The target is an ASCH domain-containing protein from Alphaproteobacteria. Its binding site spans several strands with exposed backbone and hydrophobic side chains, bordered by helices and loops that carry charged residues.

Target sequence: MKHLIEVYPFAYHKILGGQRKIDLRLYLKRFHNIRVGDTIEYVNAETKSCLLREVKGIALFQDFKTLIDMLPPEMIGYHDREEIRLRVERQYSKEEQQKYGVCALFIAEPETAKVVKMNFLERSA

The starting design was a helical minibinder of 88 residues: MKELFEDERDSYFKFAEEFFKDLRELFEKIDKAKSREEKLEIIRELLRKHQKRKYGALITPSDEKKFEEFVEFLLEMFLELRKYREKQ

Co-folded model of the target and the binder:
């Protein structure tokens, strides 16, 4: 039900800030048991800070190229497709993509976290 | 899921490509729709089109409440993208 994913600081802050609503990664064996409704704990690899997101949907791909060509960059927190392509090529080899495939995790704040956040903002206003 | 997914991997990837092609076309349709309910129905129709896929390259909730939550999530994501683009 709860899954831990360690991410680099850049990715952590894109998720934290809400710019990254779709988390793209290799479909490694440990992710095969992720289900819609599960919670992901994202851990900043450097600071060890963590945040929670709820899985709203899952899509599976052959490789990142297909996804990058189709998905608006803003959905994953990038300004354009070339920025995404450079990051992906730096991080994941074609061999790894062929071996594991790729997944897109549609993520949102958990409903409990939304309620607490809205109550806090209302009281501060 | 493991055994079935590996046996039919190409079907999953073809389905995912079809879903995202349809999703790209939705931006225009949602912009033209005049009410929130019309926009939600456009998204429901897309998800229903893809729910019948045996291999689940798009895994949507079977629970009706969670399905509607995903529909609303997708709409809010599209509206945020529109606002972002208008400010660019």
């Amino acid at each position: 039900m709860k899954h831990l994913i360690e991410v680099y600081p850049f990715a952590y802050h894109k998720i934290l800030g809400g710019q990254r609503k779709i988390d793209l990664r290799l479909y490694l064996k440990r992710f095969h048991n992720i289900r819609v409704g599960d919670t992901i704990e994202y851990v900043n690899a450097e600071t060890k800070s963590c945040l929670l997101r709820e899985v709203k949907g899952i899509a599976l791909f052959q490789d990142f190229k297909t996804l990058i060509d189709m998905l608006p960059p803003e959905m994953i927190g990038y300004h354009d497709r070339e920025e995404i392509r450079l990051r992906v090529e730096r991080q994941y080899s074609k061999e790894e993509q062929q071996k594991y495939g790729v997944c897109a995790l549609f993520i949102a704040e958990p409903e409990t976290a939304k309620v607490v956040k809205m109550n806090f903002l209302e009281r501060s206003a | 899921m493991k055994e079935l997914f590996e046996d039919e991997r190409d079907s999953y990837f073809k389905f995912a490509e079809e879903f995202f092609k349809d999703l790209r076309e939705l931006f225009e349709k949602i912009d033209k729709a005049k009410s929130r309910e019309e926009k939600l129905e456009i998204i429901r129709e897309l998800l229903r089109k893809h729910q019948k896929r045996k291999y689940g390259a798009l895994i949507t909730p079977s629970d009706e409440k969670k399905f509607e939550e995903f529909v609303e999530f997708l709409l809010e994501m599209f509206l945020e993208l529109r606002k972002y683009r208008e400010k660019q």

Everything said here about structure and binding comes from computational predictions, with nothing measured. In the starting model, the binder's first helix laid Phe13 and Phe20 against the target's Phe61, a loop paired with the backbone of the target's Ile58 and Leu60, and the third helix placed Phe70 and Phe73 against the target's Phe106. Each step mutated the parent sequence, meaning the best design so far, and was compared with it.

The first step combined E17A, F27Y and F70Y, and ranked lower. No reliable complex emerged. In the parent, Glu17 had rested on the target's Thr66 and Met70, Phe27 on its Pro72 and Met75, and Phe70 on its Lys56, Gly57 and Phe106. Tyrosine adds a hydroxyl that can be costly to bury, though the shortening at position 17 could also have mattered.

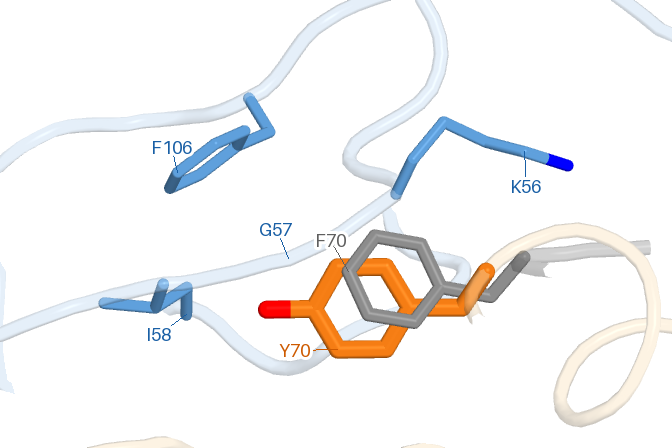
F70Y near the target's Lys56, Gly57 and Phe106, with the old side chain gray, the new one orange and target residues blue. Each close-up shows one of several predicted models, with close polar atoms joined by dashes; the text follows the consensus of the predictions, so the two can differ.

With A16S and Y84R, the design was predicted to bind far better. Ala16, in the first helix, had only grazed the target's Leu60 and Phe61, whereas serine hydrogen-bonded to the Leu60 backbone and packed on Phe61. A small hydroxyl plausibly suits an exposed strand edge. In the third helix, Arg84 gave up the tyrosine's hydrogen bond to the target's His79 and merely brushed its Gln19. Neither mutation was tested alone, and both were carried forward.

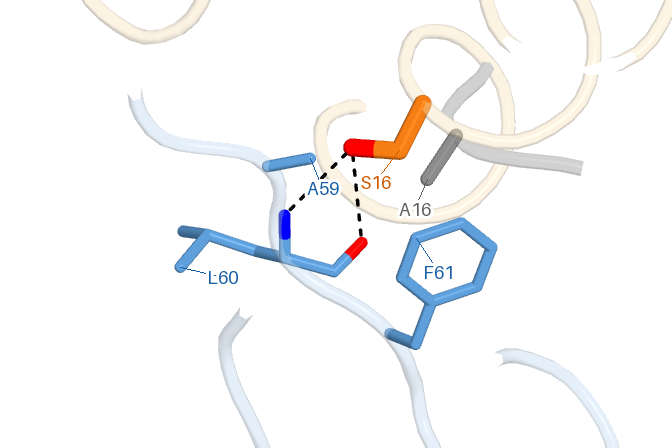
A16S beside the target's Ala59, Leu60 and Phe61.

Next came F13V, L58M and Q88I, which scored far below the parent and left the pose uncertain. Phe13 had covered the target's Leu60, Phe61 and Gln62, a span probably too wide for valine. The binder's Leu58 had paired with the target's Ile58 through backbone atoms, and the terminal Gln88 had no steady partner.

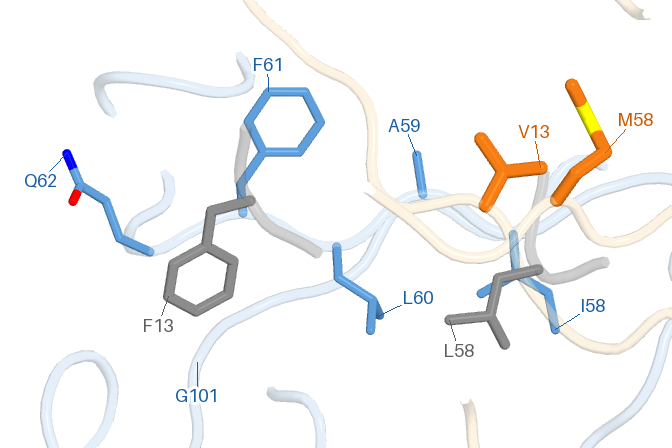
L58M and F13V laid onto the earlier pose, near the target's Ile58, Leu60, Phe61 and Gln62.

L23I with E69D ranked far lower. Leu23 had packed on the target's Pro72 and Met75, but isoleucine only skimmed its Met70. Glu69, in the third helix, had formed a salt bridge with the target's Lys56, which the shorter aspartate hardly reached. The binder shifted, and its Phe13 left the target's Leu60 and Phe61. Even conservative mutations can alter reach and shape enough to matter.

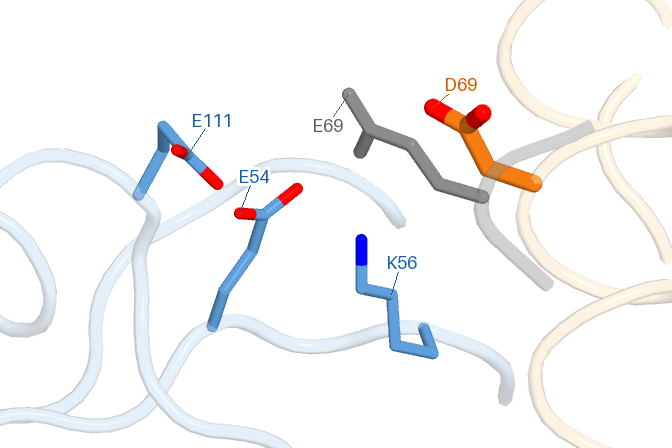
E69D among the target's Glu54, Lys56 and Glu111.

A step bringing S16T, E17V and E38A scored above the parent. Thr16 kept the hydrogen bond to the target's Leu60 backbone and packed against both Leu60 and Phe61. Val17 made lighter contact than glutamate, but removed a charge from beside the target's Phe61 and Met70, which may have helped. Position 38, in the second helix, had no steady contact either way. This variant became the parent sequence.

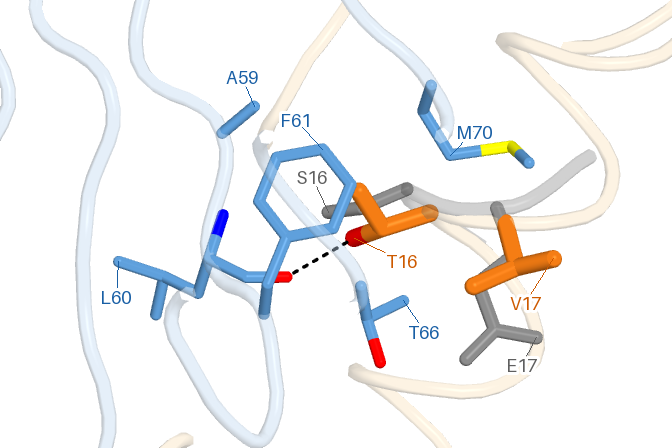
S16T and E17V facing the target's Leu60, Phe61, Thr66 and Met70.

Predicted binding was far worse after F20M and E69R. Phe20 had sat among the target's Ala59, Phe61, Met70, Leu71 and Phe106. Methionine kept most of these but lost Ala59, and may have filled the hollow less well than a rigid ring. Arg69 replaced the salt bridge to the target's Lys56 with a glancing contact between like charges.

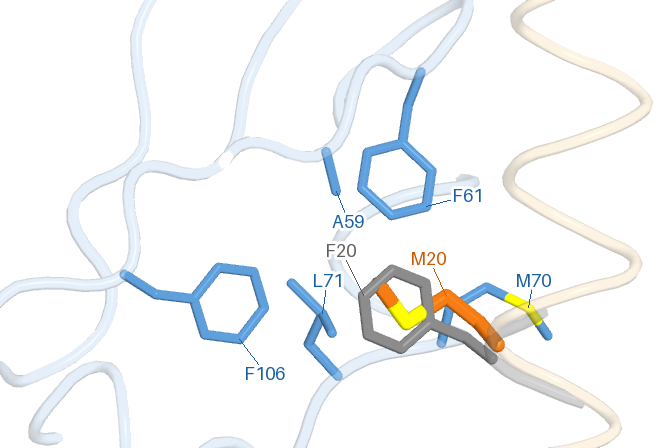
F20M among the target's Ala59, Phe61, Met70, Leu71 and Phe106.

R84A, R85K and Q88H, all near the binder's C-terminus, ranked lower. In this parent, Arg84 had hydrogen-bonded to the backbone of the target's Gly18 and Glu74, and Arg85 had formed a salt bridge with Glu74. Ala84 scarcely touched the target, and Lys85 and His88 found no stable partner. Arginine's length and multiple hydrogen-bond donors seemed useful here.

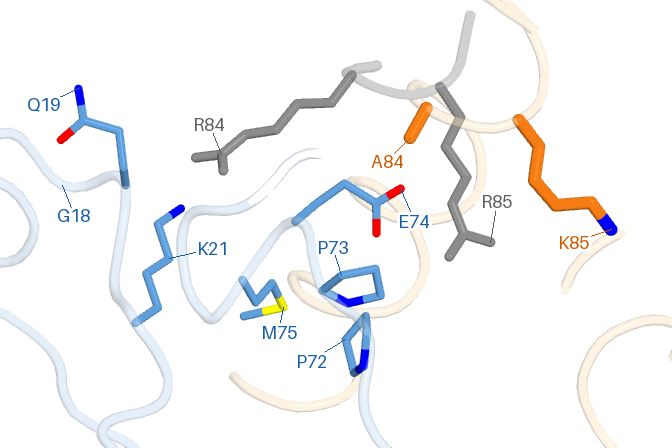
R84A and R85K near the target's Gly18, Glu74 and Met75.

The combination of F5E, F13Y and T16L scored far below the parent, with no dependable placement on the target. Phe5 had packed on the target's Tyr27, His32 and Leu60, an unpromising home for a carboxylate. Leucine at position 16 could not supply the hydroxyl that had bonded to the target's backbone, while Tyr13 added a hydroxyl to a ring used for packing.

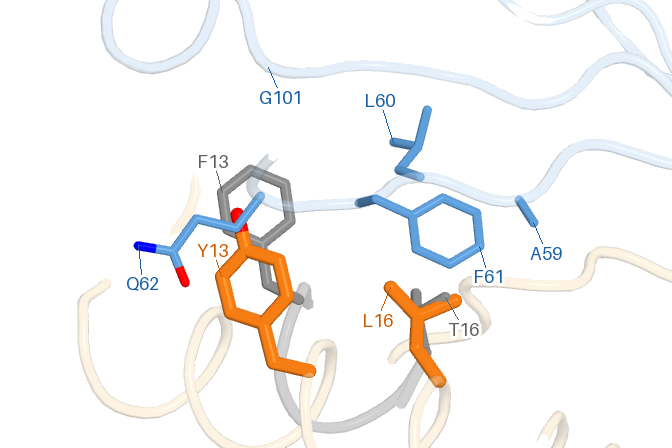
T16L and F13Y beside the target's Leu60, Phe61 and Gln62.

The design carrying T16S, I59L and K66L was predicted to bind better. The restored Ser16 retained the hydrogen bond to the target's Leu60. In the loop, Ile59 had only grazed the target's Ile58, whereas leucine packed on Ile58 and Ala59, and the binder's neighboring Leu58 regained its backbone pairing. Leu66, in the third helix, traded lysine's hydrogen bond to the target's Val36 backbone for packing that covered Val36 and Gly37. A closer hydrophobic fit was a plausible cause, and all these mutations were kept.

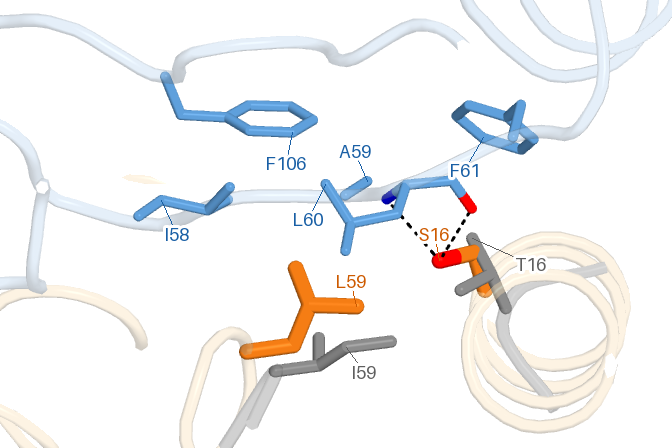
T16S and I59L along the target's Ile58, Ala59, Leu60 and Phe61.

F5W, R9V and L81T together ranked lower. Trp5 still met the target's Tyr27 and Leu60 but lost His32. Val9 could not replace arginine's hydrogen bonds to the backbone of the target's Gln98 and Lys99. Thr81 gained a hydrogen bond to the target's Glu74 backbone while leaving Pro72, and the binder's Arg84 lost its own bond to that backbone. The losses apparently outweighed the gains.

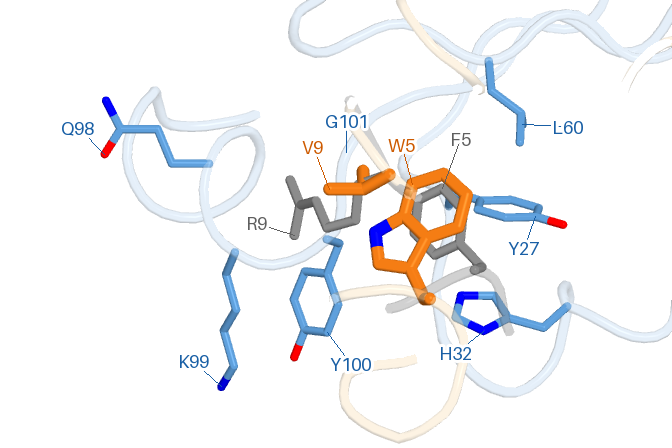
F5W and R9V near the target's Tyr27, His32, Leu60, Gln98 and Lys99.

The following step, F13Y, R48K and R84A, scored below the parent. Tyr13 packed on the same target residues as phenylalanine, and position 48 had no steady contact before or after. The clearest change was at position 84, where alanine lost the hydrogen bond and packing that arginine had made with the target's Glu74, making it the likeliest cause.

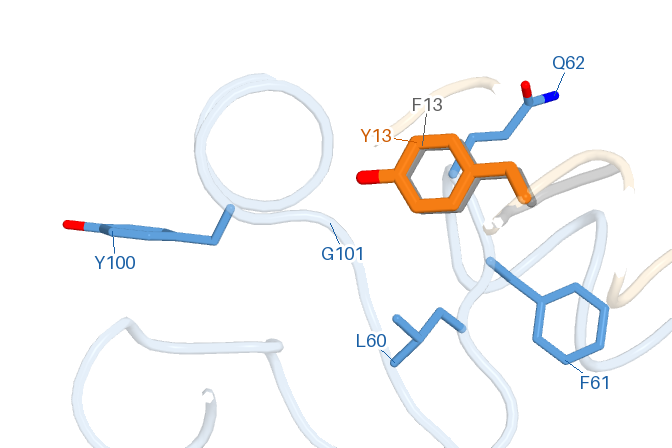
F13Y against the target's Leu60, Phe61 and Gln62.

F5Y and S16D were predicted to make binding far worse. Tyr5 held none of phenylalanine's contacts, and Asp16 lost the hydrogen bond to the target's Leu60. A carboxylate normally cannot donate a hydrogen bond as serine does, and it is expensive to bury. The binder moved, and its Arg9 let go of the target's Gln98 and Lys99.

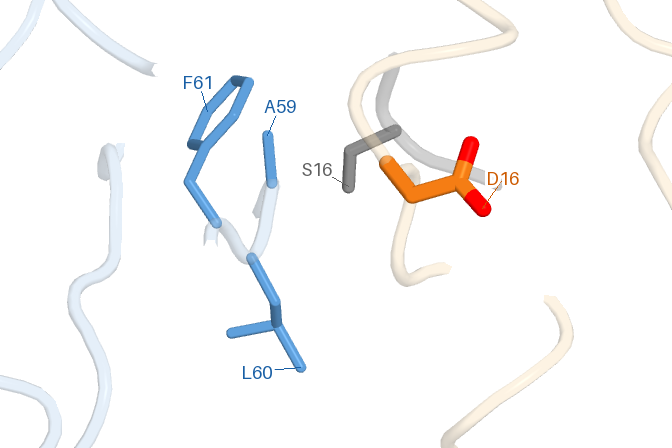
S16D next to the target's Ala59, Leu60 and Phe61.

With F13Y, K34E and E80I, the design ranked about level, so the parent stayed. Tyr13 again preserved the ring's packing, suggesting that it was tolerated and that its companions explained the earlier setbacks. Position 34, in a loop, remained without a steady partner. Ile80 added the target's Lys21 to the existing Met75 contact, but the binder's Arg84 and Arg85 lost their polar links to the target's Glu74, perhaps offsetting that gain.

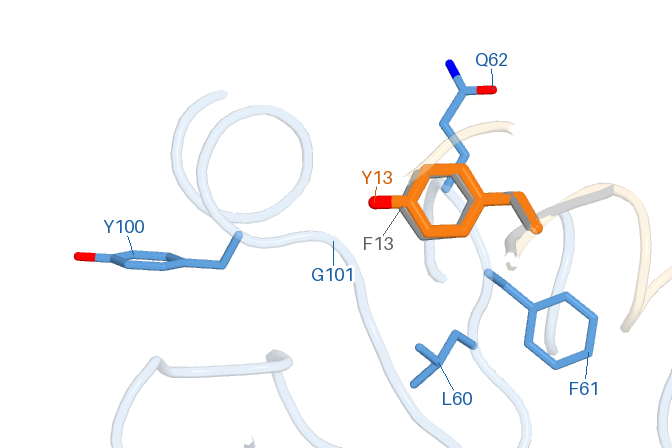
F13Y with the target's Leu60, Phe61, Gln62 and Tyr100.

A variant with F5L, F20Q and E69Q scored far below the parent. Leu5 left the target's Tyr27, His32 and Leu60. Polar Gln20 withdrew from the hydrophobic hollow and packed only on the target's Thr66 and Met70. Gln69 hydrogen-bonded to the target's Lys56 but lacked the charge for a salt bridge. The binder's Ser16 also lost its hold, so the disruption spread along the first helix.

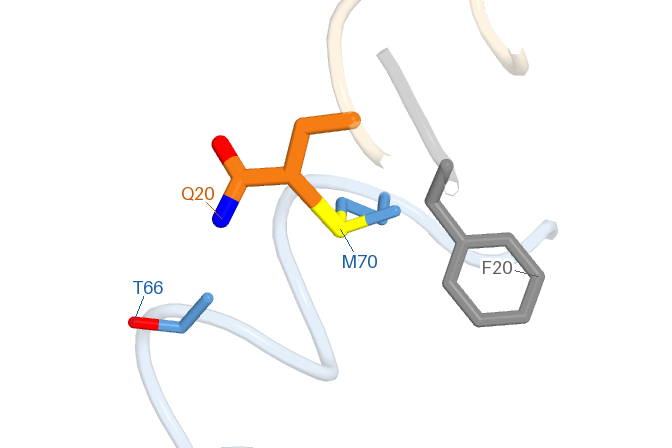
F20Q near the target's Thr66 and Met70, with the old binder laid onto the new pose.

F5Y, L58K and L66K ranked far lower, and the complex could not be modelled with confidence. Leu58 had packed on the target's Ile58 and Leu60, so lysine would have brought a charge to a hydrophobic patch. Tyr5 again altered the ring facing the target's Tyr27 and His32. Lys66 removed the leucine beside the target's Val36, but earlier parents had carried it, so it seemed an unlikely sole cause.

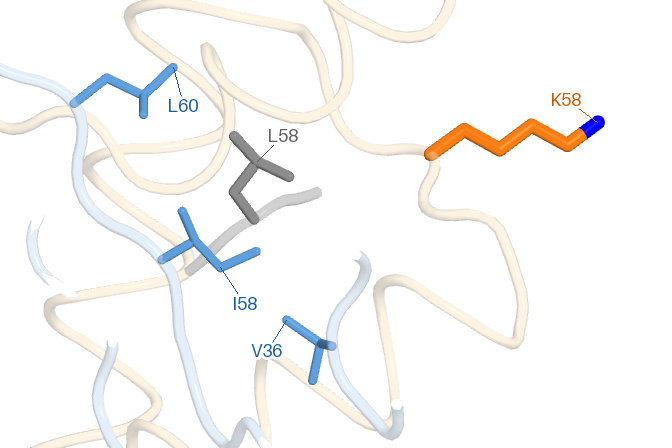
L58K laid onto the earlier pose, near the target's Val36, Ile58 and Leu60.

Predicted binding was essentially unchanged by R24K, T60I and E80I, and they were not adopted. Lys24 reproduced arginine's hydrogen bond to the target's Asp69 backbone and its packing on Met70, suggesting that either long, basic side chain would serve. The binder's position 60 made no lasting contact in either form, and Ile80 exchanged the target's Met75 for its Lys21.

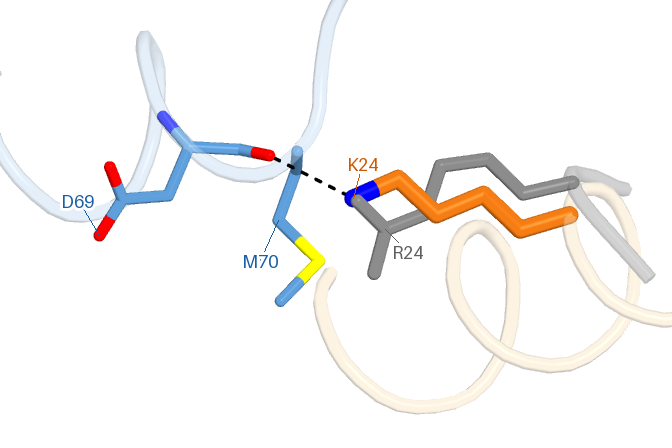
R24K beside the target's Asp69 and Met70.

The pair Y12L and A57G scored below the parent. Leu12 packed on the target's Leu60 as tyrosine had, and loop position 57 touched the target only lightly before and after. The contacts did not explain the drop, although glycine may have made the loop more flexible.

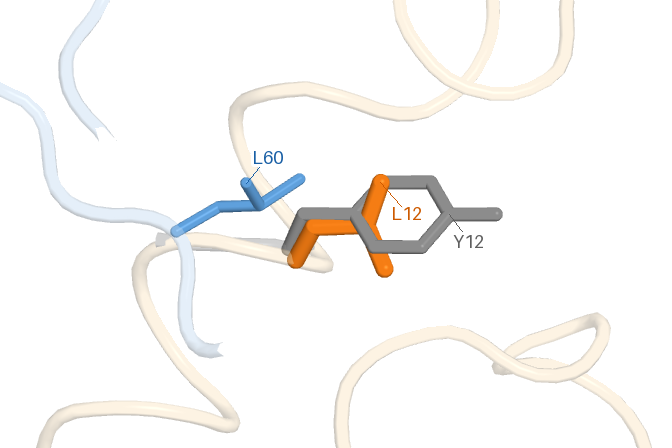
Y12L against the target's Leu60.

F73Q with E80R ranked far lower and gave no trustworthy pose. Phe73 had lain across the target's Lys56, Phe106, Ile107 and Ala108, a largely nonpolar surface that glutamine would probably cover poorly. Arg80 reversed a charge beside the target's Met75, at a position that had earlier approached its positively charged Lys21.

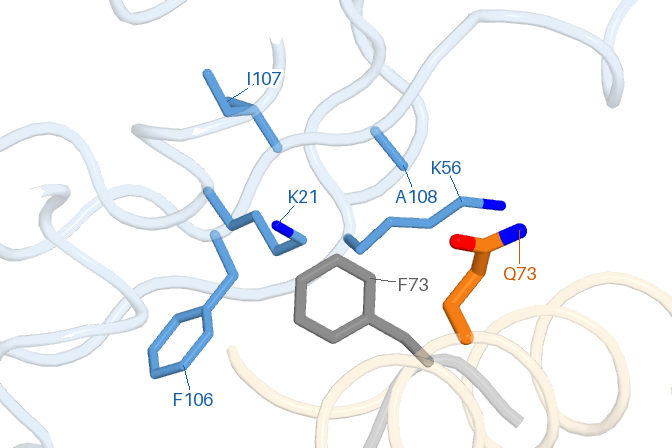
F73Q near the target's Lys56, Phe106, Ile107 and Ala108.

The best design overall came from the ninth step and carried A16S, E17V, E38A, I59L, K66L and Y84R. It ranked far higher than the starting design, and its interface was predicted with confidence.

Final sequence: MKELFEDERDSYFKFSVEFFKDLRELFEKIDKAKSREAKLEIIRELLRKHQKRKYGALLTPSDEKLFEEFVEFLLEMFLELRKRREKQ

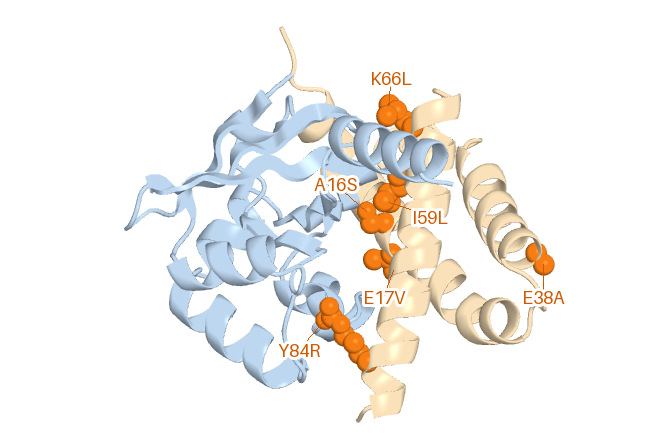
The final complex, with the target pale blue, the binder pale orange and side chains that differ from the start as orange spheres.

For this target, the predictions favor a broad hydrophobic face, though mutations made in groups leave each position's share uncertain. They favor phenylalanine at binder position 5 against the target's Tyr27 and His32, at 20 in the hollow between its Phe61 and Phe106, and at 70 and 73 over Phe106. Position 13 appears to accept phenylalanine or tyrosine. Leucines at binder positions 58, 59 and 66 suit the surface around the target's Ile58 and Val36.

Among polar contacts, the models favor serine or threonine at binder position 16 to bond with the target's Leu60 backbone, and glutamate at 69 to reach its Lys56. At the margins they favor arginine at 9 for the target's Gln98 and Lys99, arginine or lysine at 24 for its Asp69 backbone, and arginines at 84 and 85 for its Glu74. They argue against shrinking the aromatic anchors, putting polar or charged groups in the hydrophobic patches, placing a bulky or acidic residue at 16, and shortening, neutralizing or reversing the charged side chain at 69.